# Reading a nanobody interface on a CheW-like domain

An alanine on one of the target's strands offers two things to a binder: a small nonpolar side chain, and a backbone available for hydrogen bonds. The target is a CheW-like domain-containing protein from Oscillibacter, possibly just one domain of it, and the binder is a 126-residue nanobody.

Target: MNMIDDGTSARAGLEEEVEQYLVFRCDALRIGVRVDCVVEALINQVVTPLPMLPDYVCGIINLRGEVVPVVSIRLRLGKPSADEQSIIVLNVNGTQLGILVDRVDQMVKLPRSSILPMPATNSQKLMCGMSSLPDGGTMLELDSAVLLEH

Starting nanobody: EVQLVESGGGLVQAGDSLRLSCTASGRDGFIFAMAWFRQAPGKEREFVSVIDLLKDRTDYADSVRGRFSISADSAKNTVYLQMNSLKPEDTAVYYCAVALRSLTRGPGDPEEYDHWGQGTQVTVSS

This is the structural model for those sequences.
């Protein structure tokens, strides 16, 4: 384990790309977000609630002088809240957004070709892909751009 | 809670190499960074090296840069410190530390780390 070439360089002739995902939990779901969209991860952060917003908007946090909104992934998916304590701060097209999640599980590198589209009958728009994890479970890929939509 | 077990310390002569390891077990959270600190007798604990697993970056104290190398096996929750060209000034108790959140103040700040090992002694004789 001497280099960052976890198979990507060795496959240059096939032009296969490897993407790195931060995998977190929402109830029984395992959801991944591309690491290059992750600004930082926080635990036990106090979120300041704001009135008159949808229930999935937890409020705001102050991140080194910047006001960052926080949304609950559970509530966005229609699941009841729990005692979630992990916030992943994402950079979505230049806008910082925190997502409240159950916990972070792992970080994985997956070939881009292993990311399959969501089934055609999928009515939920927060996920844009799916892949097998090394342990045999399924990861759903979060479409972070959709989180900024109403 | 996370428990950290260091190993690989010992007595060596100047110029020798040692490899320290630290394995995290029993954790309830994802480890975002793993670091090594050291404390010589009568001195403050000082930063040695860090591997930031989220940003895939390493950093080193100036006193060890070029001689020490940090690496990790994330599947085993293990961090290694390869120490080459050891000097008597490297004599210290070496501590493993982990952060369960992103590093924001800088890797040399002990308050960045949530759990600490009990340490392993490295003694370098001239």

Numbering runs sequentially along each chain and follows no antibody scheme. Every structure here, and every gain, loss or tie, is a computed estimate and not a measurement.

The alanine is target Ala41. Binder Ser102 in CDR3 hydrogen-bonds to it, while Phe30 and Phe32 in CDR1 and Leu54 in CDR2 rest on nearby side chains. Each design is made from, and compared with, the best so far, called the parent.

## Asp56 to Gly and Ser102 to Asp

Q: Binder Asp56 in CDR2 has no steady partner. Ser102 lies against target Glu40 and bonds to the Ala41 backbone through both its backbone and its hydroxyl. What if they become Gly and Asp?

A: The pair is predicted to impair binding severely, and the parent stays. No reliable pose emerges. A carboxylate beside Glu40 is a suspect, but this design cannot separate the edits.

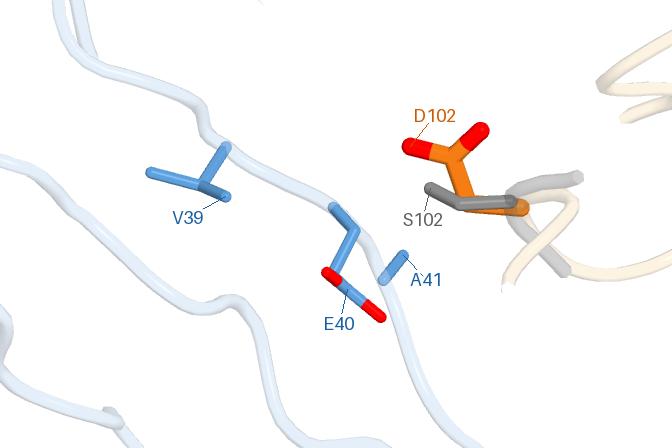
Binder Ser102 to Asp beside target Val39, Glu40 and Ala41, with the old side chain gray, the new one orange and target residues blue. In every panel, a dashed line is a polar contact in that particular model; the text counts only contacts that most of the models share.

## Phe32 to Tyr and Leu54 to Asn

Q: Binder Phe32 rests on target Ala41 and Val104, and Leu54 on target Val38. How do the more polar Tyr and Asn fare?

A: This design scores far below the parent and is dropped. Its placement is uncertain. Either edit may bring a polar group into a greasy contact that cannot repay the loss of its water.

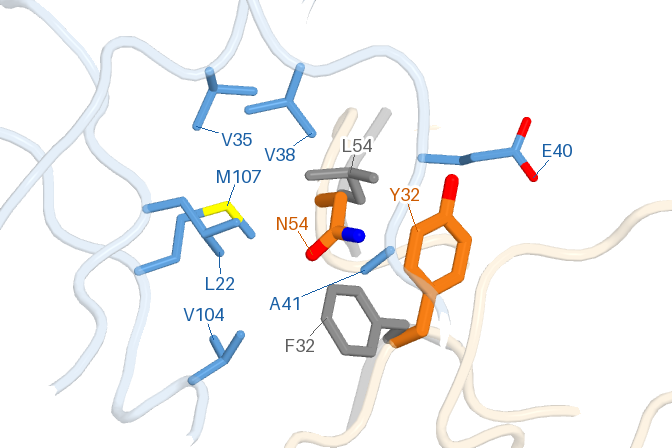
Binder Phe32 to Tyr and Leu54 to Asn, with target Val38, Ala41 and Val104.

## Phe32 to Asp

Q: Suppose only binder Phe32 changes, trading its ring over target Ala41 and Val104 for Asp. What follows?

A: The edit is computed to be strongly unfavorable and is not kept. The model finds no convincing complex, probably because a short, charged side chain cannot cover that nonpolar surface.

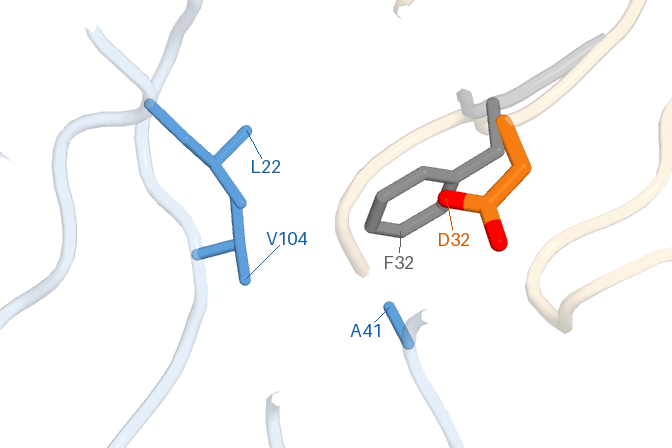
Binder Phe32 to Asp near target Leu22, Ala41 and Val104.

## Ser102 to Tyr

Q: Tyr also carries a hydroxyl. Can it stand in for binder Ser102 at the backbone of target Ala41?

A: The result is a much poorer predicted binder, so Ser stays. No pose can be trusted. Tyr holds its hydroxyl at the far end of a ring, presumably too distant to make the same bond.

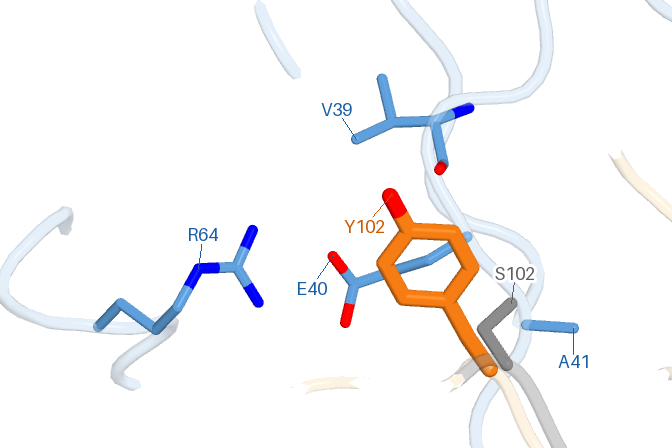
Binder Ser102 to Tyr with target Glu40, Ala41 and Arg64.

## Leu54 to Ser

Q: Binder Leu54 leans on target Val38. What does a small, polar Ser do there?

A: It is predicted to be harmful, and the parent is retained. The nanobody adopts a different pose, with a backbone hydrogen bond between Ser54 and target Gln20. That bond apparently does not replace the nonpolar contact.

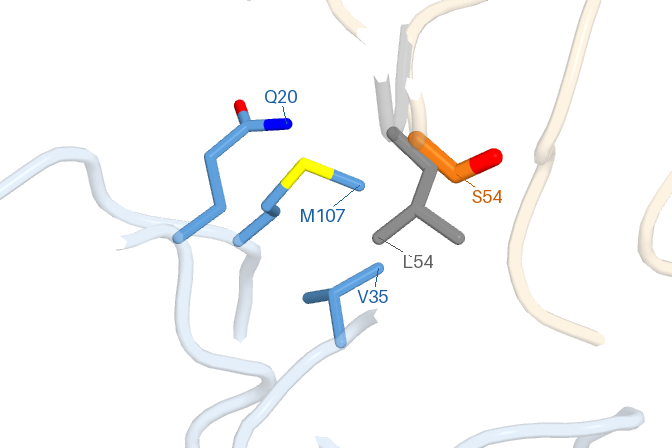
Binder Leu54 to Ser with target Gln20, Val35 and Met107.

## Phe30 to Leu

Q: Binder Phe30 spans target Val104, Gln106 and Met107. Is Leu, also hydrophobic, equivalent?

A: Leu scores far below Phe and is set aside. The pose shifts, Leu30 meets target Leu22 instead, and binder Phe32 loses target Val104. The broad ring seems to help position its neighbor as well as itself.

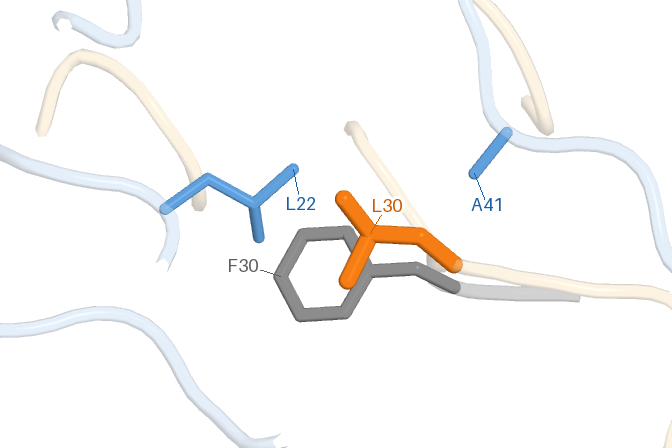
Binder Phe30 to Leu with target Leu22 and Ala41.

## Ser102 to Asp

Q: What happens when binder Ser102, next to target Glu40 and bonded to Ala41, becomes Asp with nothing else changed?

A: Asp alone is predicted to impair binding severely and is discarded. Again no dependable pose forms, so this edit would suffice to explain the first design. Asp is larger than Ser and lacks its hydrogen-bond donor, and repulsion from Glu40 may add to the cost.

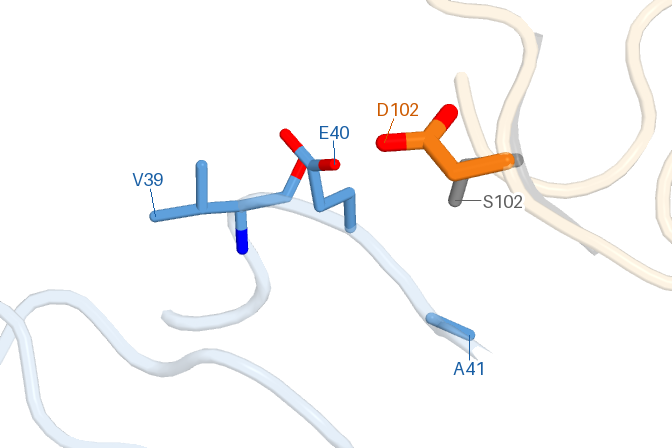
Binder Ser102 to Asp beside target Val39, Glu40 and Ala41.

## Ser102 to Phe

Q: Could an uncharged Phe ring take over from binder Ser102 along target Glu40 and Ala41?

A: This too is computed to be strongly unfavorable, leaving the parent in place. The binding mode is unresolved. Charge cannot be the whole story, and Asp, Tyr and Phe together suggest a need for a small donor close to the strand.

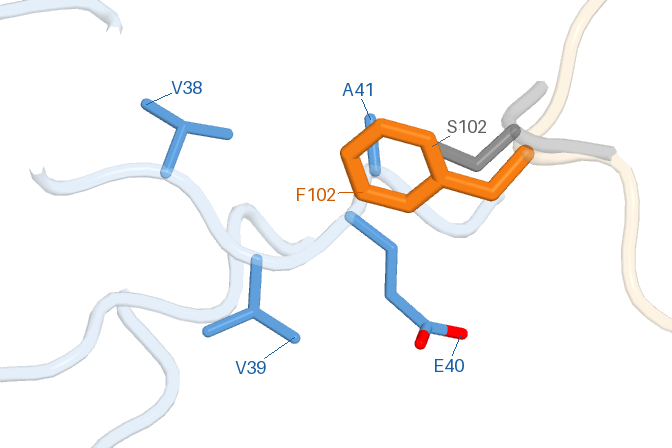
Binder Ser102 to Phe along target Val38 to Ala41.

## Leu53 to Met and Arg101 to Val

Q: Binder Leu53 in CDR2 only grazes target Met107, while Arg101 in CDR3 lies against target Ile43. What do Met and Val bring?

A: The pair is predicted to be harmless but no real gain, so the parent stands. Met53 still grazes Met107, and Val101 keeps the Ile43 contact. Binder Phe30 adds a backbone hydrogen bond with target Asp105, and Leu54 reaches target Val35. The charge of Arg101 appears dispensable, at least in this combination.

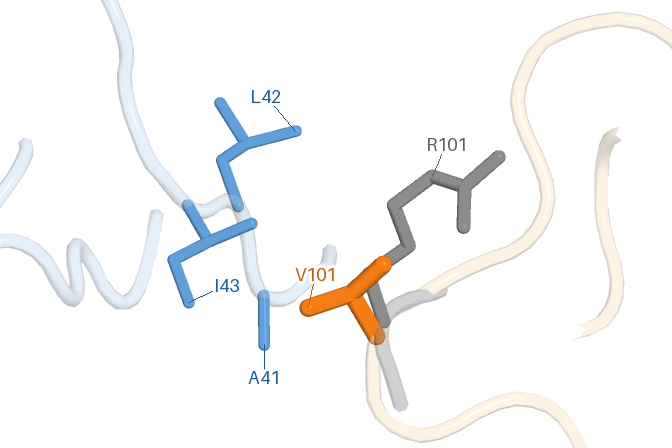
Binder Arg101 to Val with target Ala41, Leu42 and Ile43.

## Arg101 to Asn and Thr104 to Arg

Q: Binder Arg101 contacts target Ile43, and Thr104, also in CDR3, just brushes target Glu40 and Arg64. What if they become Asn and Arg?

A: Together they are predicted to improve binding, and this design becomes the parent. Asn101 rests against target Leu42 and hydrogen-bonds to the Ile43 backbone. Arg104 lies along Glu40 and forms a salt bridge with it, though it also nears the like-charged Arg64. Both new polar contacts could help, and neither edit can claim the credit alone.

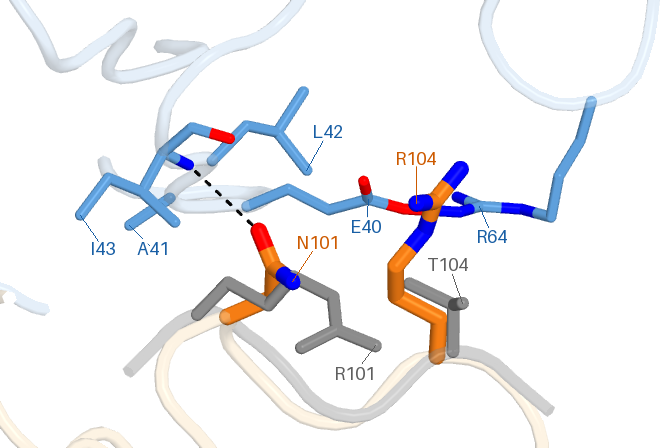
Binder Arg101 to Asn and Thr104 to Arg with target Glu40, Leu42, Ile43 and Arg64.

## Asp56 to Glu

Q: In the new parent, binder Asp56 forms a salt bridge with target Lys109. Does it matter if the acid is one carbon longer?

A: Glu makes a poorer predicted binder, so Asp remains. The salt bridge survives and a hydrogen bond to target Gln20 appears, but the pose shifts. The extra length may be accommodated at the expense of fit elsewhere.

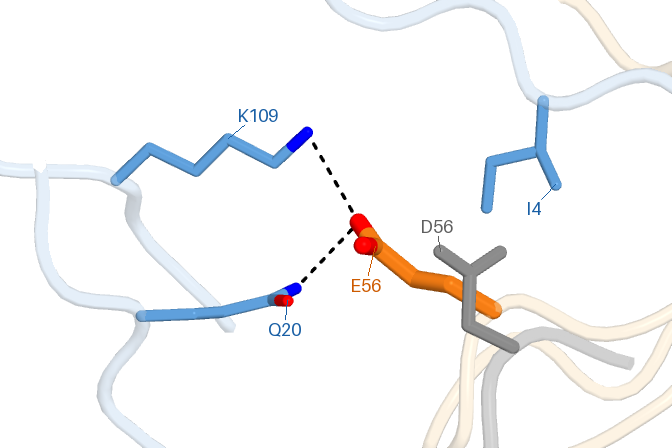
Binder Asp56 to Glu with target Gln20 and Lys109.

## Leu53 to Val

Q: Binder Leu53 now makes only glancing contact with target Gln20 and Met107. What comes of shortening it to Val?

A: The edit is predicted to be helpful and is carried forward. Val53 itself hardly meets Met107, but binder Leu54 now rests against that residue. The benefit may be indirect, with the shorter, branched side chain letting its neighbor settle.

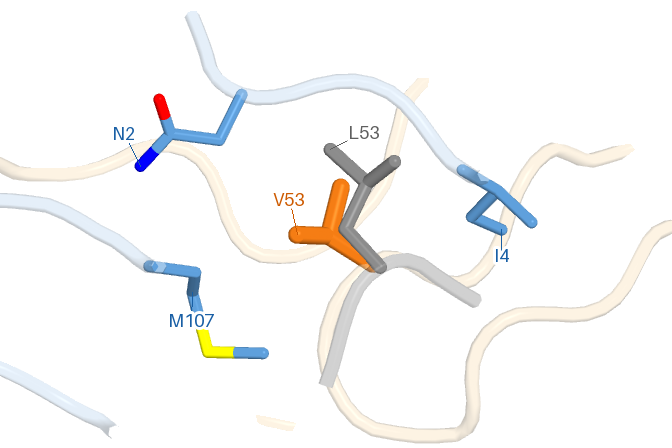
Binder Leu53 to Val with target Asn2, Ile4 and Met107.

## Lys55 to Arg

Q: Binder Lys55 in CDR2 has no consistent target contact. Does Arg, with the same charge, behave any differently?

A: The Arg design scores above the parent and replaces it. Arg55 hydrogen-bonds to the backbone of target Val38 and Val39, and binder Leu54 gains target Val35. The guanidinium group, with its several donors, probably bridges backbone carbonyls more readily than the single amine of Lys.

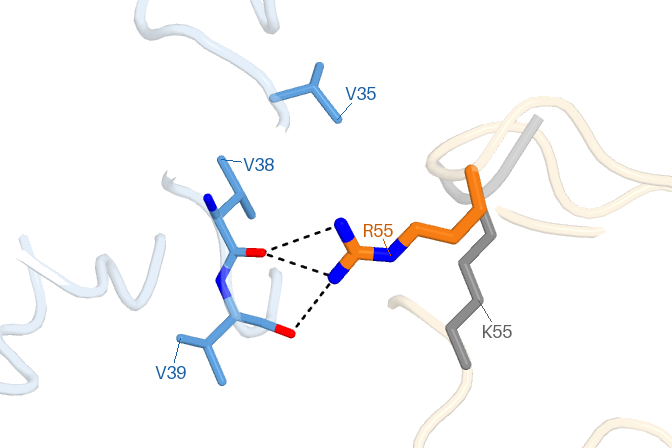
Binder Lys55 to Arg with target Val35, Val38 and Val39.

## Phe32 to Leu

Q: Binder Phe32 now covers target Leu22, Ala41 and Val104. Can Leu do that job?

A: Leu is computed to be strongly unfavorable, and Phe is kept. Only the Ala41 contact remains, and binder Leu54 loses target Val35. Taken with Asp, this suggests the position needs both nonpolar character and the reach of a ring.

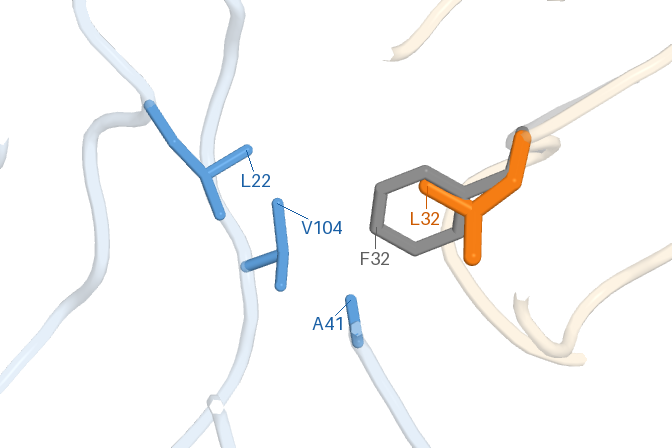
Binder Phe32 to Leu with target Leu22, Ala41 and Val104.

## Val53 to Thr and Ser102 to Leu

Q: Binder Val53 skims target Gln20 and Met107, while Ser102 nestles against Ala41 and bonds to its backbone. How do Thr and Leu compare?

A: This is a far poorer predicted binder, and neither edit is adopted. No credible pose is found. Leu102 is the likelier cause, given the other replacements for Ser, but Thr53 is not tested alone.

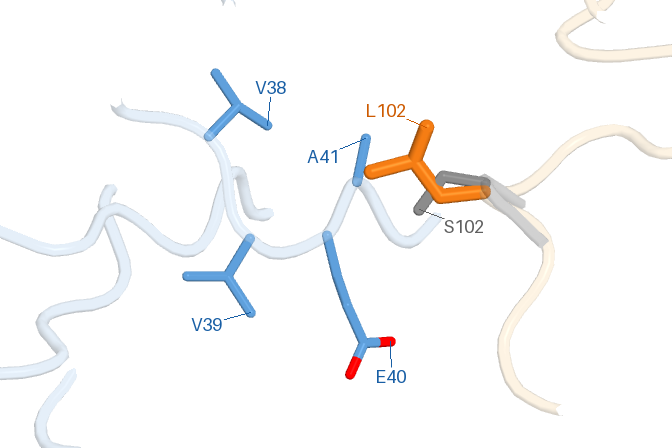
Binder Ser102 to Leu along target Val38 to Ala41.

## Asp56 to Phe

Q: What if binder Asp56 exchanges its salt bridge with target Lys109 for a Phe ring?

A: The exchange is predicted to be very harmful, so the parent holds. Phe56 lies against target Gln20, Met107 and Lys109, yet this wider contact seemingly cannot replace the charge pair. As with Glu, extra bulk may also fit poorly.

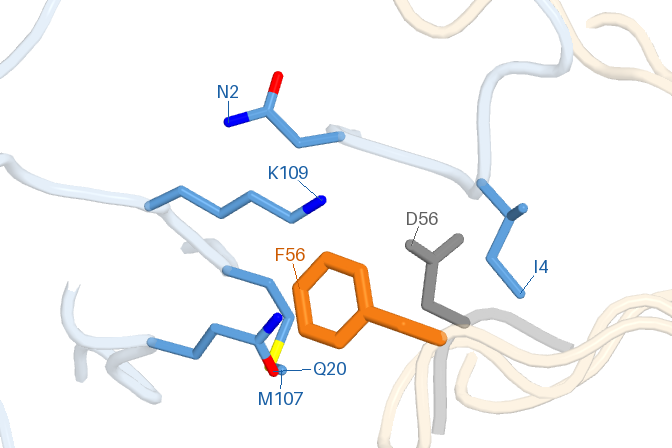
Binder Asp56 to Phe with target Gln20, Met107 and Lys109.

## What this target wants from a binder

The best design carries Leu53 to Val, Lys55 to Arg, Arg101 to Asn and Thr104 to Arg. It scores far above the start, and its interface is modelled with confidence.

Final nanobody: EVQLVESGGGLVQAGDSLRLSCTASGRDGFIFAMAWFRQAPGKEREFVSVIDVLRDRTDYADSVRGRFSISADSAKNTVYLQMNSLKPEDTAVYYCAVALNSLRRGPGDPEEYDHWGQGTQVTVSS

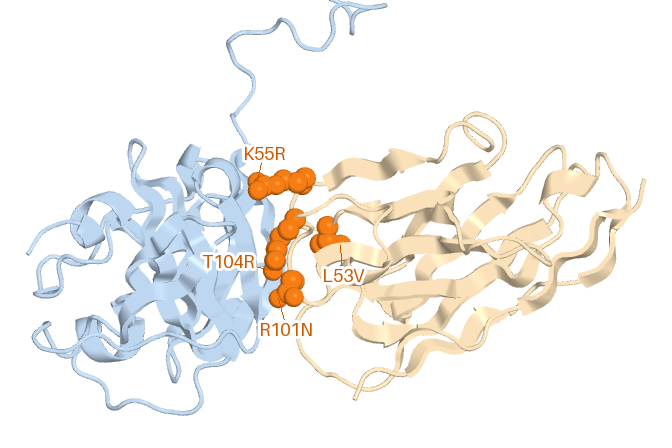
The final complex, with the target pale blue, the binder pale orange and side chains that differ from the start as orange spheres.

The predictions favor a nonpolar center built from three binder residues. Phe30 covers target Val104 through Met107, Phe32 covers Leu22, Ala41 and Val104, and Leu54 meets Val35, Val38 and Met107. A compact Val at binder position 53 appears to support that fit.

Around this center they favor hydrogen bonds to the target's backbone: a small Ser102 at Ala41, Arg55 at Val38 and Val39, and Asn101 at Ile43. The short acid Asp56 pairs with target Lys109. Binder Arg104 lies against target Glu40, still near Arg64, although its salt bridge is not seen in the final model and its benefit is known only together with Asn101.

The predictions argue against shrinking either CDR1 ring, placing polar side chains at binder positions 32 or 54, enlarging Ser102, and replacing Asp56 with a longer acid or a ring.